Mutating an antibody Fv against immunity protein Imm1

The target was immunity protein Imm1 from Lachnospiraceae, possibly a single domain of it (its residues carry no prefix): MIVKKALYDEWKSNINYGGIVQVTSWDEVEKLIYSLDGLKHTQVIFTDEEEDSLICIGGGNEGFYNVYITLDDNESFYDLVNPYGRNDKVLHLVTGGQLGDFEEEICVTIDMVLLAAKTFCMEGVVEEDLTWNYRK

The starting Fv (heavy chain H:, light chain L:, each numbered sequentially): VH: EVQLQQSGAELVKPGASVKLSCTASGFTITKYPIHWVKQRPEQGLEWIGRIRRSLDIIKYDPKFQGKATITADTSSNSAYLQLSSLTSEDTAVYYCSRSESPRGLDYWGQGTLVTVSA VL: DIQMTQSPSSLSASLGGKVTITCKASQDVYNILAWYQHKPGKGPRLLIHYVDELEPGIPSRFSGSGSGRDYSFSISNLEPEDIATYYCLQNGQGRTFGGGTKLEIK

All structures and effects were computed rather than measured, by comparing predicted interfaces.

1. L:G92N replaced a CDR-L3 glycine that only grazed Leu130, Thr131 and Trp132. The mutation was predicted to stabilize the complex, and this candidate became the template. L:Asn92 lay against Thr131 and hydrogen-bonded to the Trp132 backbone. Reaching that backbone probably helped in this setting, although H:Arg52 lost its salt bridge to Glu123.

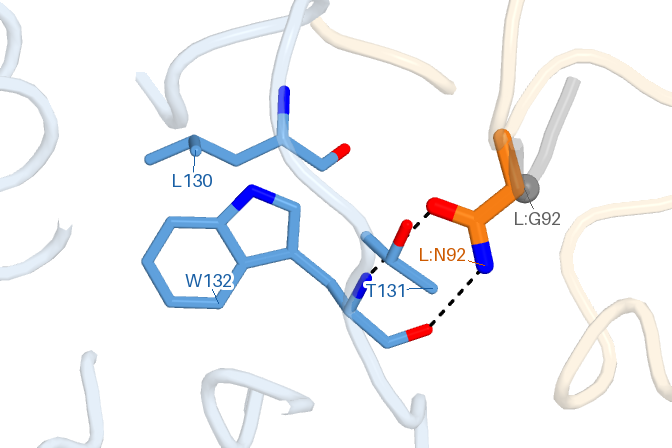
L:G92N beside Leu130, Thr131 and Trp132, with the old side chain gray, the new one orange and the target's residues blue. Each close-up shows one of several predicted models, with close polar atoms joined by dashes; a bond that most other predictions lack is treated as absent in the text.

2. H:L55R and H:P102R were made together. H:Leu55 in CDR-H2 had brushed Thr119 and Glu123 on a target helix, and H:Pro102 in CDR-H3 had rested on Val126. Strong destabilization was predicted, and the template was kept. The Fv could not be placed reliably, so neither mutation could be singled out. A long, charged arginine may have suited the nonpolar Val126 poorly.

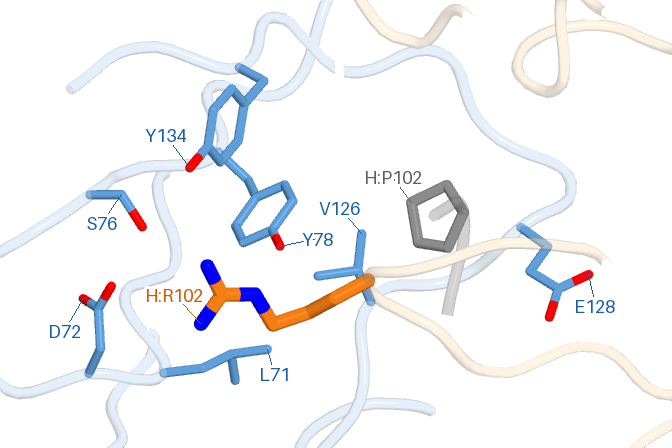
H:P102R overlaid on the template's pose, near Tyr78, Val126, Glu128 and Tyr134.

3. H:S101N changed a CDR-H3 serine that made only faint contact with Tyr78, Val126 and Glu128. The prediction was a more stable complex, so the mutation was carried forward. H:Asn101 leaned on Val125 and hydrogen-bonded to the Val126 backbone, while its own backbone bonded to Glu128. The longer amide plausibly fastened CDR-H3 to this target loop. Elsewhere, H:Arg52 traded Glu127 for Glu123 and Glu128, H:Lys59 lost its salt bridge to Asp129, and L:Asp28 no longer sat close to the like-charged Glu105.

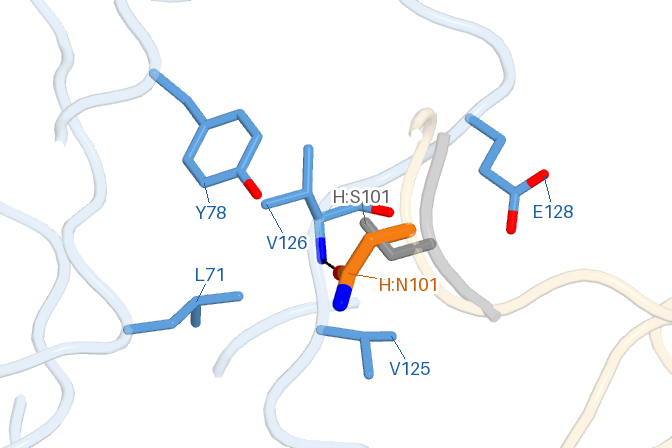
H:S101N with Tyr78, Val125, Val126 and Glu128.

4. This candidate combined L:Y30R and L:Q93Y. L:Tyr30 in CDR-L1 had nestled against Val81, Glu105, Thr131 and Asn133, with a hydrogen bond to Glu105 and a backbone pairing with Tyr134. L:Gln93 in CDR-L3 had touched and hydrogen-bonded to Thr131. The pair was predicted to destabilize the complex severely and was dropped. No dependable binding arrangement emerged. Removing the well-seated aromatic ring seemed a likely cause, but the glutamine's loss could also have mattered.

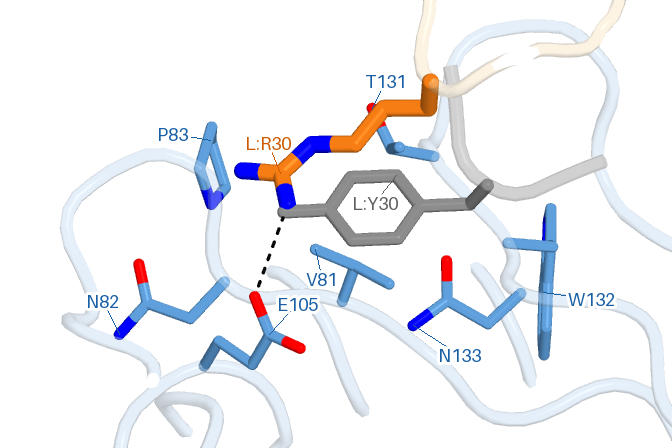
L:Y30R among Val81, Glu105, Thr131 and Asn133.

5. H:E100L and H:N101K altered adjacent CDR-H3 residues. H:Glu100 had only skimmed Glu128, whereas H:Asn101 had engaged Val125, Val126 and Glu128. The complex was predicted to be far less stable, and the template stood. The model left the Fv's position uncertain. Lysine may have been unable to reproduce the amide's short-range bond to the Val126 backbone, though the leucine's part was unknown.

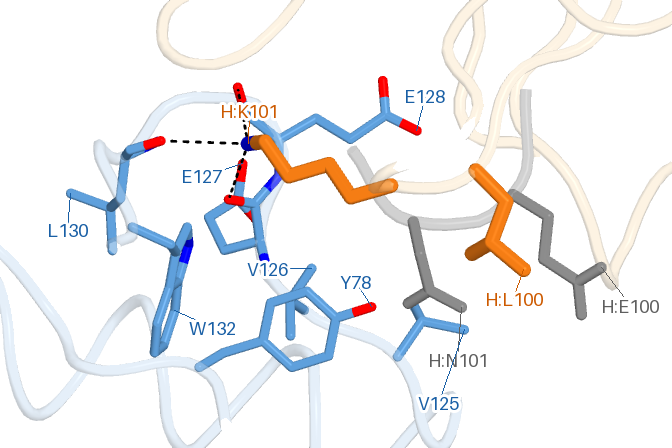
H:N101K and H:E100L near Val125, Val126, Glu127 and Glu128.

6. H:R50G was paired with L:I32F. H:Arg50 in CDR-H2 had formed a salt bridge with Asp129, and L:Ile32 in CDR-L1 had lightly touched Trp132 and Tyr134. Together they were predicted to destabilize the complex greatly, and neither was kept here. With no trustworthy structure to inspect, the lost salt bridge and crowding by the phenyl ring both remained possible explanations.

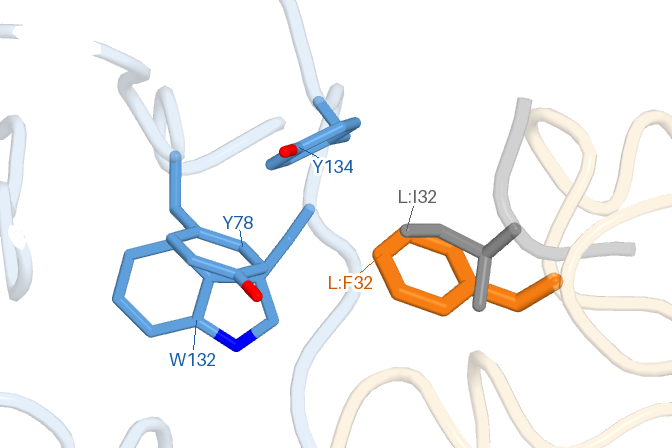
L:I32F next to Tyr78, Trp132 and Tyr134.

7. L:N91I replaced a CDR-L3 asparagine with no consistent target contact. Predicted stability was essentially unchanged, and so the template stayed. L:Ile91 just reached Glu128, H:Arg52 lost its salt bridge to that residue, and L:Asp28 again approached Glu105. A nonpolar side chain at the edge of a carboxylate probably had little to offer.

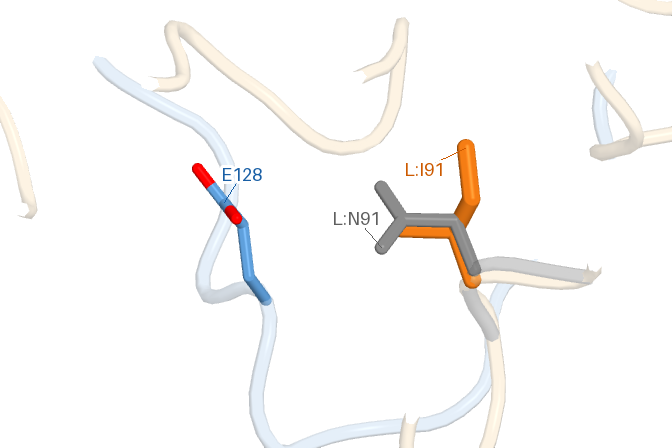
L:N91I near Glu128.

8. H:P102V exchanged the proline resting on Val126 for another compact nonpolar residue. It was predicted neither to stabilize nor to destabilize the complex, and was not adopted. H:Val102 contacted Tyr78, Val126 and Glu128, but the H:Asn101 backbone lost its bond to Glu128, and H:Arg52 switched from Glu128 to Glu127. The gains and losses may have cancelled.

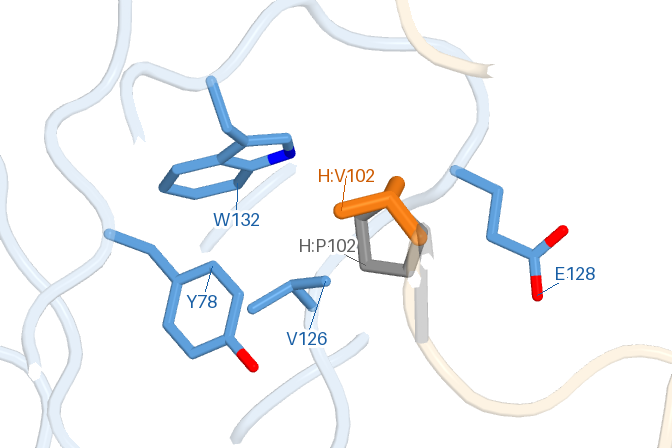
H:P102V with Tyr78, Val126, Glu128 and Trp132.

9. H:P33N and L:N92S came together. H:Pro33 in CDR-H1 had scarcely met Glu128, while L:Asn92 had contacted Thr131 and bonded to the Trp132 backbone. The combination was predicted to stabilize the complex and became the template. H:Asn33 hydrogen-bonded to Glu128, and L:Ser92 kept only glancing contact with Leu130 and Thr131. H:Arg52 left Glu128 for Thr119 and Glu127, and H:Arg53 settled against Glu123. Giving Glu128 a donor that proline lacks was a plausible benefit, but the two mutations could not be separated.

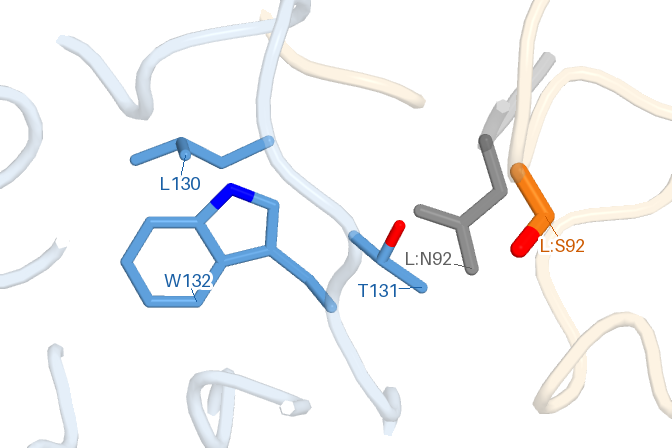
L:N92S beside Leu130, Thr131 and Trp132.

10. H:N33S and L:S92I revisited both positions, replacing the asparagine bonded to Glu128 and the serine at the fringe of Leu130 and Thr131. A large loss of stability was predicted, and both were discarded. H:Ser33 still bonded to Glu128, and L:Ile92 pressed on Thr131 and bonded to it through its own backbone. H:Arg50 gained salt bridges to Glu127 and Glu128, and H:Leu55 met Thr119. However, H:Arg52 lost Thr119 and Glu127, and H:Arg53 left Glu123. This rearrangement of CDR-H2 may have been costly, though the contacts did not clearly explain so large an effect.

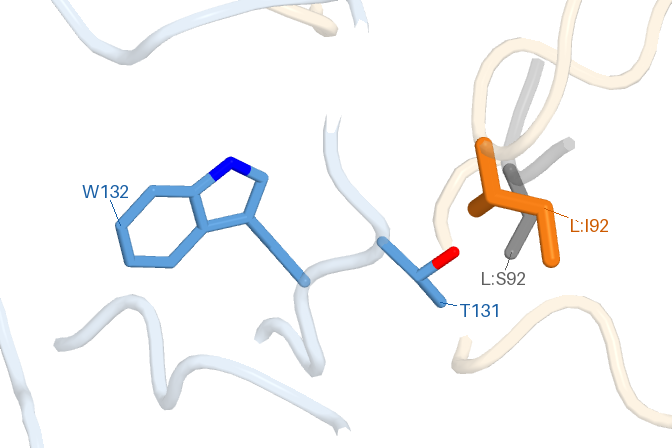
L:S92I against Thr131 and Trp132.

11. H:P102L put a larger nonpolar residue in place of the proline on Val126. It was predicted to destabilize the complex, so proline remained. H:Leu102 reached Val126, Glu128 and Trp132, and L:Ile32 closed on Tyr134, but H:Glu100 left Val125 and the H:Asn101 backbone lost Glu128. Since valine had been tolerated, the extra bulk probably displaced the neighboring CDR-H3 residues.

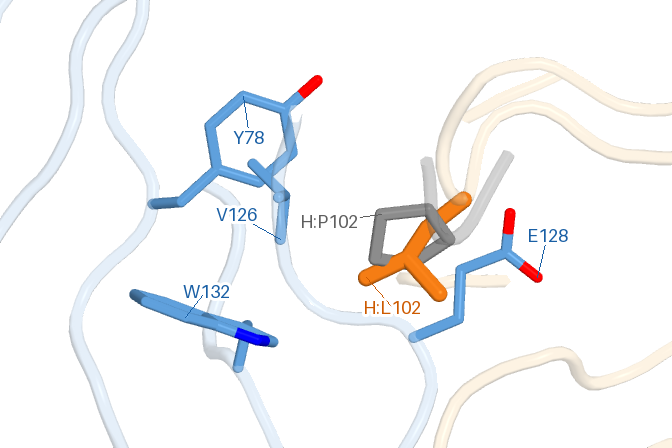
H:P102L with Tyr78, Val126, Glu128 and Trp132.

12. This candidate carried H:R50G, L:Y50R and L:E53D. H:Arg50 had paired with Asp129. In CDR-L2, L:Tyr50 had lain against Tyr78 and Tyr134 and hydrogen-bonded to Tyr78, while L:Glu53 had touched and bonded to Tyr134 and formed a salt bridge with Lys136. The model predicted stabilization, and all three entered the template. H:Gly50 made no lasting contact, L:Arg50 reproduced the tyrosine's contacts, and L:Asp53 kept the hydrogen bond and salt bridge. New packing appeared between H:Arg53 and Val125, H:Pro102 and Trp132, and L:Asn31 and Tyr134. Arginine's flat, charged end suits aromatic rings, and the Fv may have seated more closely, but no single mutation could be credited. The tolerance of H:R50G here pointed to L:I32F as the likelier problem in candidate 6.

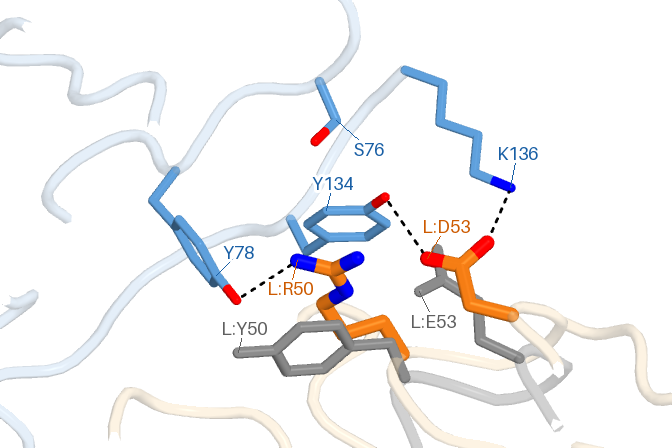
L:Y50R and L:E53D with Ser76, Tyr78, Tyr134 and Lys136.

13. H:P102G was combined with L:D53F. The proline now sat among Tyr78, Val126, Glu128 and Trp132, and the aspartate bonded to Tyr134 and Lys136. Predicted stability fell sharply, leaving the template in place. H:Gly102 retained only a trace of contact with Tyr78, and L:Phe53 found no steady partner. H:Arg52 lost Thr119, and H:Arg53 and H:Glu100 both left Val125. Either the emptied nonpolar site or the missing carboxylate could have been responsible.

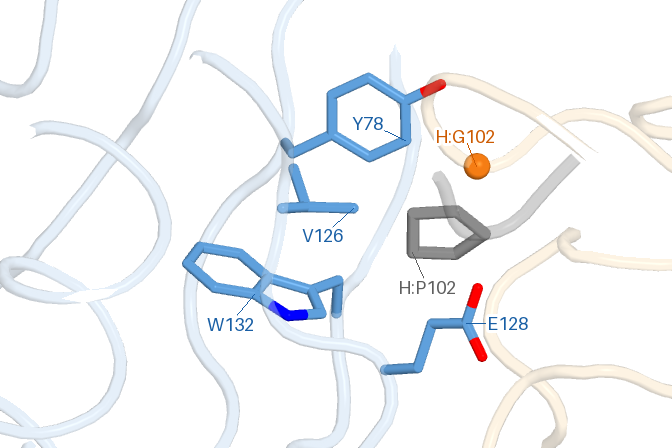
H:P102G near Tyr78, Val126, Glu128 and Trp132.

14. L:D53W alone replaced the aspartate bonded to Tyr134 and Lys136. The mutation was predicted to destabilize the complex heavily and was set aside. The Fv had no well-defined placement. As both glutamate and aspartate had served here, the position probably needed an acid facing Lys136, lacked room for a large ring, or both.

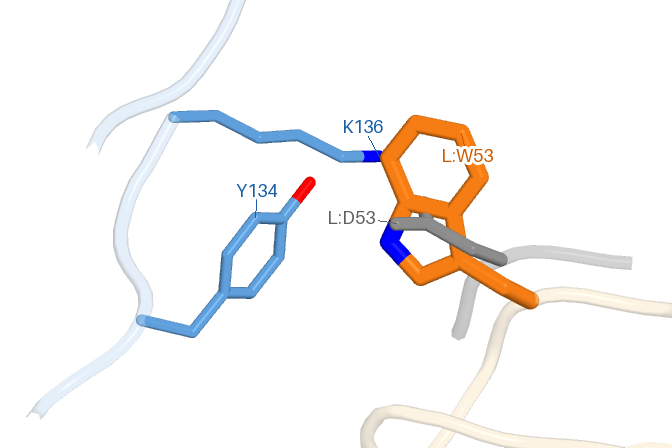
L:D53W beside Tyr134 and Lys136.

15. L:S92N restored asparagine where serine had just brushed Leu130 and Thr131. The result was a much less stable predicted complex, and serine was retained. L:Asn92 regained its Thr131 contact and its bond to the Trp132 backbone, but L:Arg50 lost its packing with Tyr78, L:Asp53 its bond to Tyr134, and H:Glu100 its contact with Val125. The residue favored in candidate 1 thus appeared to depend on context, perhaps now holding the Fv at an angle that loosened CDR-L2.

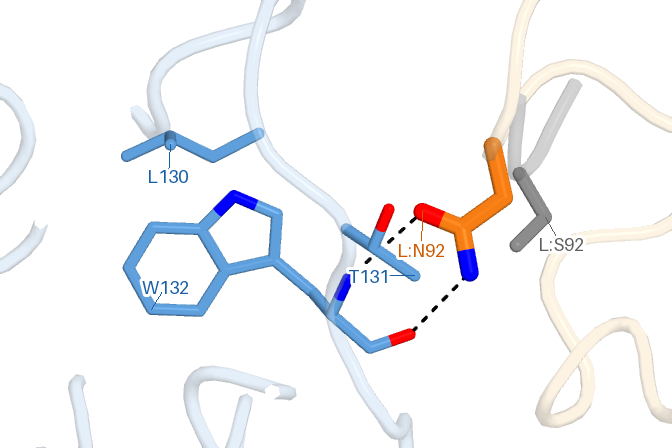
L:S92N with Leu130, Thr131 and Trp132.

16. H:N101A trimmed the asparagine that lay along Val125 and Val126 and bonded to the Val126 backbone and Glu128. Destabilization was predicted, and the template was unchanged. H:Ala101 touched Glu128 and kept the backbone bond to it but lost both valines, while H:Pro102 left Trp132 and L:Ile32 left Tyr78. Together with candidate 3, this suggested that the amide side chain itself mattered.

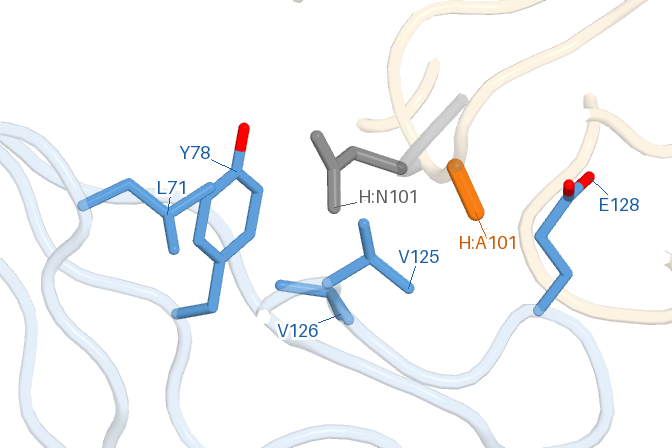
H:N101A with Tyr78, Val125, Val126 and Glu128.

Candidate 12 was the best overall, with a confidently modelled interface and a complex predicted to be far more stable than the starting one. It differed from the start by H:P33N, H:R50G, H:S101N, L:Y50R, L:E53D and L:G92S.

Final sequence: VH: EVQLQQSGAELVKPGASVKLSCTASGFTITKYNIHWVKQRPEQGLEWIGGIRRSLDIIKYDPKFQGKATITADTSSNSAYLQLSSLTSEDTAVYYCSRSENPRGLDYWGQGTLVTVSA VL: DIQMTQSPSSLSASLGGKVTITCKASQDVYNILAWYQHKPGKGPRLLIHRVDDLEPGIPSRFSGSGSGRDYSFSISNLEPEDIATYYCLQNSQGRTFGGGTKLEIK

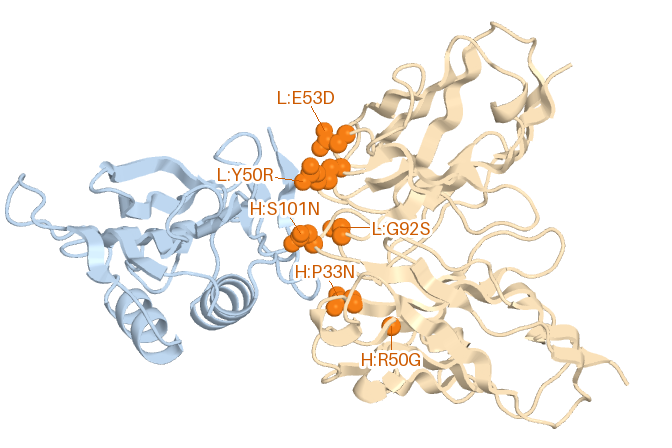
The whole final complex, with the target pale blue, the Fv pale orange and the side chains that differ from the start as orange spheres.

The predictions favored a binder that met the target's acidic stretch from Glu123 to Asp129 with donors and positive charges. H:Asn33, H:Ser99 and L:Arg95 converged on Glu128, while H:Arg52, H:Arg53 and H:Lys59 covered Glu123, Glu127 and Asp129. The best-supported single choices were asparagine at H:101, to bond to the Val126 backbone, and a compact nonpolar residue, proline or valine, at H:102.

On the light chain, the predictions favored an acid at L:53 for Tyr134 and Lys136, and arginine or tyrosine at L:50 against Tyr78 and Tyr134. L:Tyr30 contacted a broad patch around Glu105, though it was never mutated alone. Serine was preferred at L:92 in the final setting.

The changes to avoid were aromatic rings at L:53, leucine at H:102, alanine at H:101 and, less certainly, phenylalanine at L:32 or long basic side chains at H:101 and H:102. A new local contact was not enough for a predicted gain when it came with losses in other loops.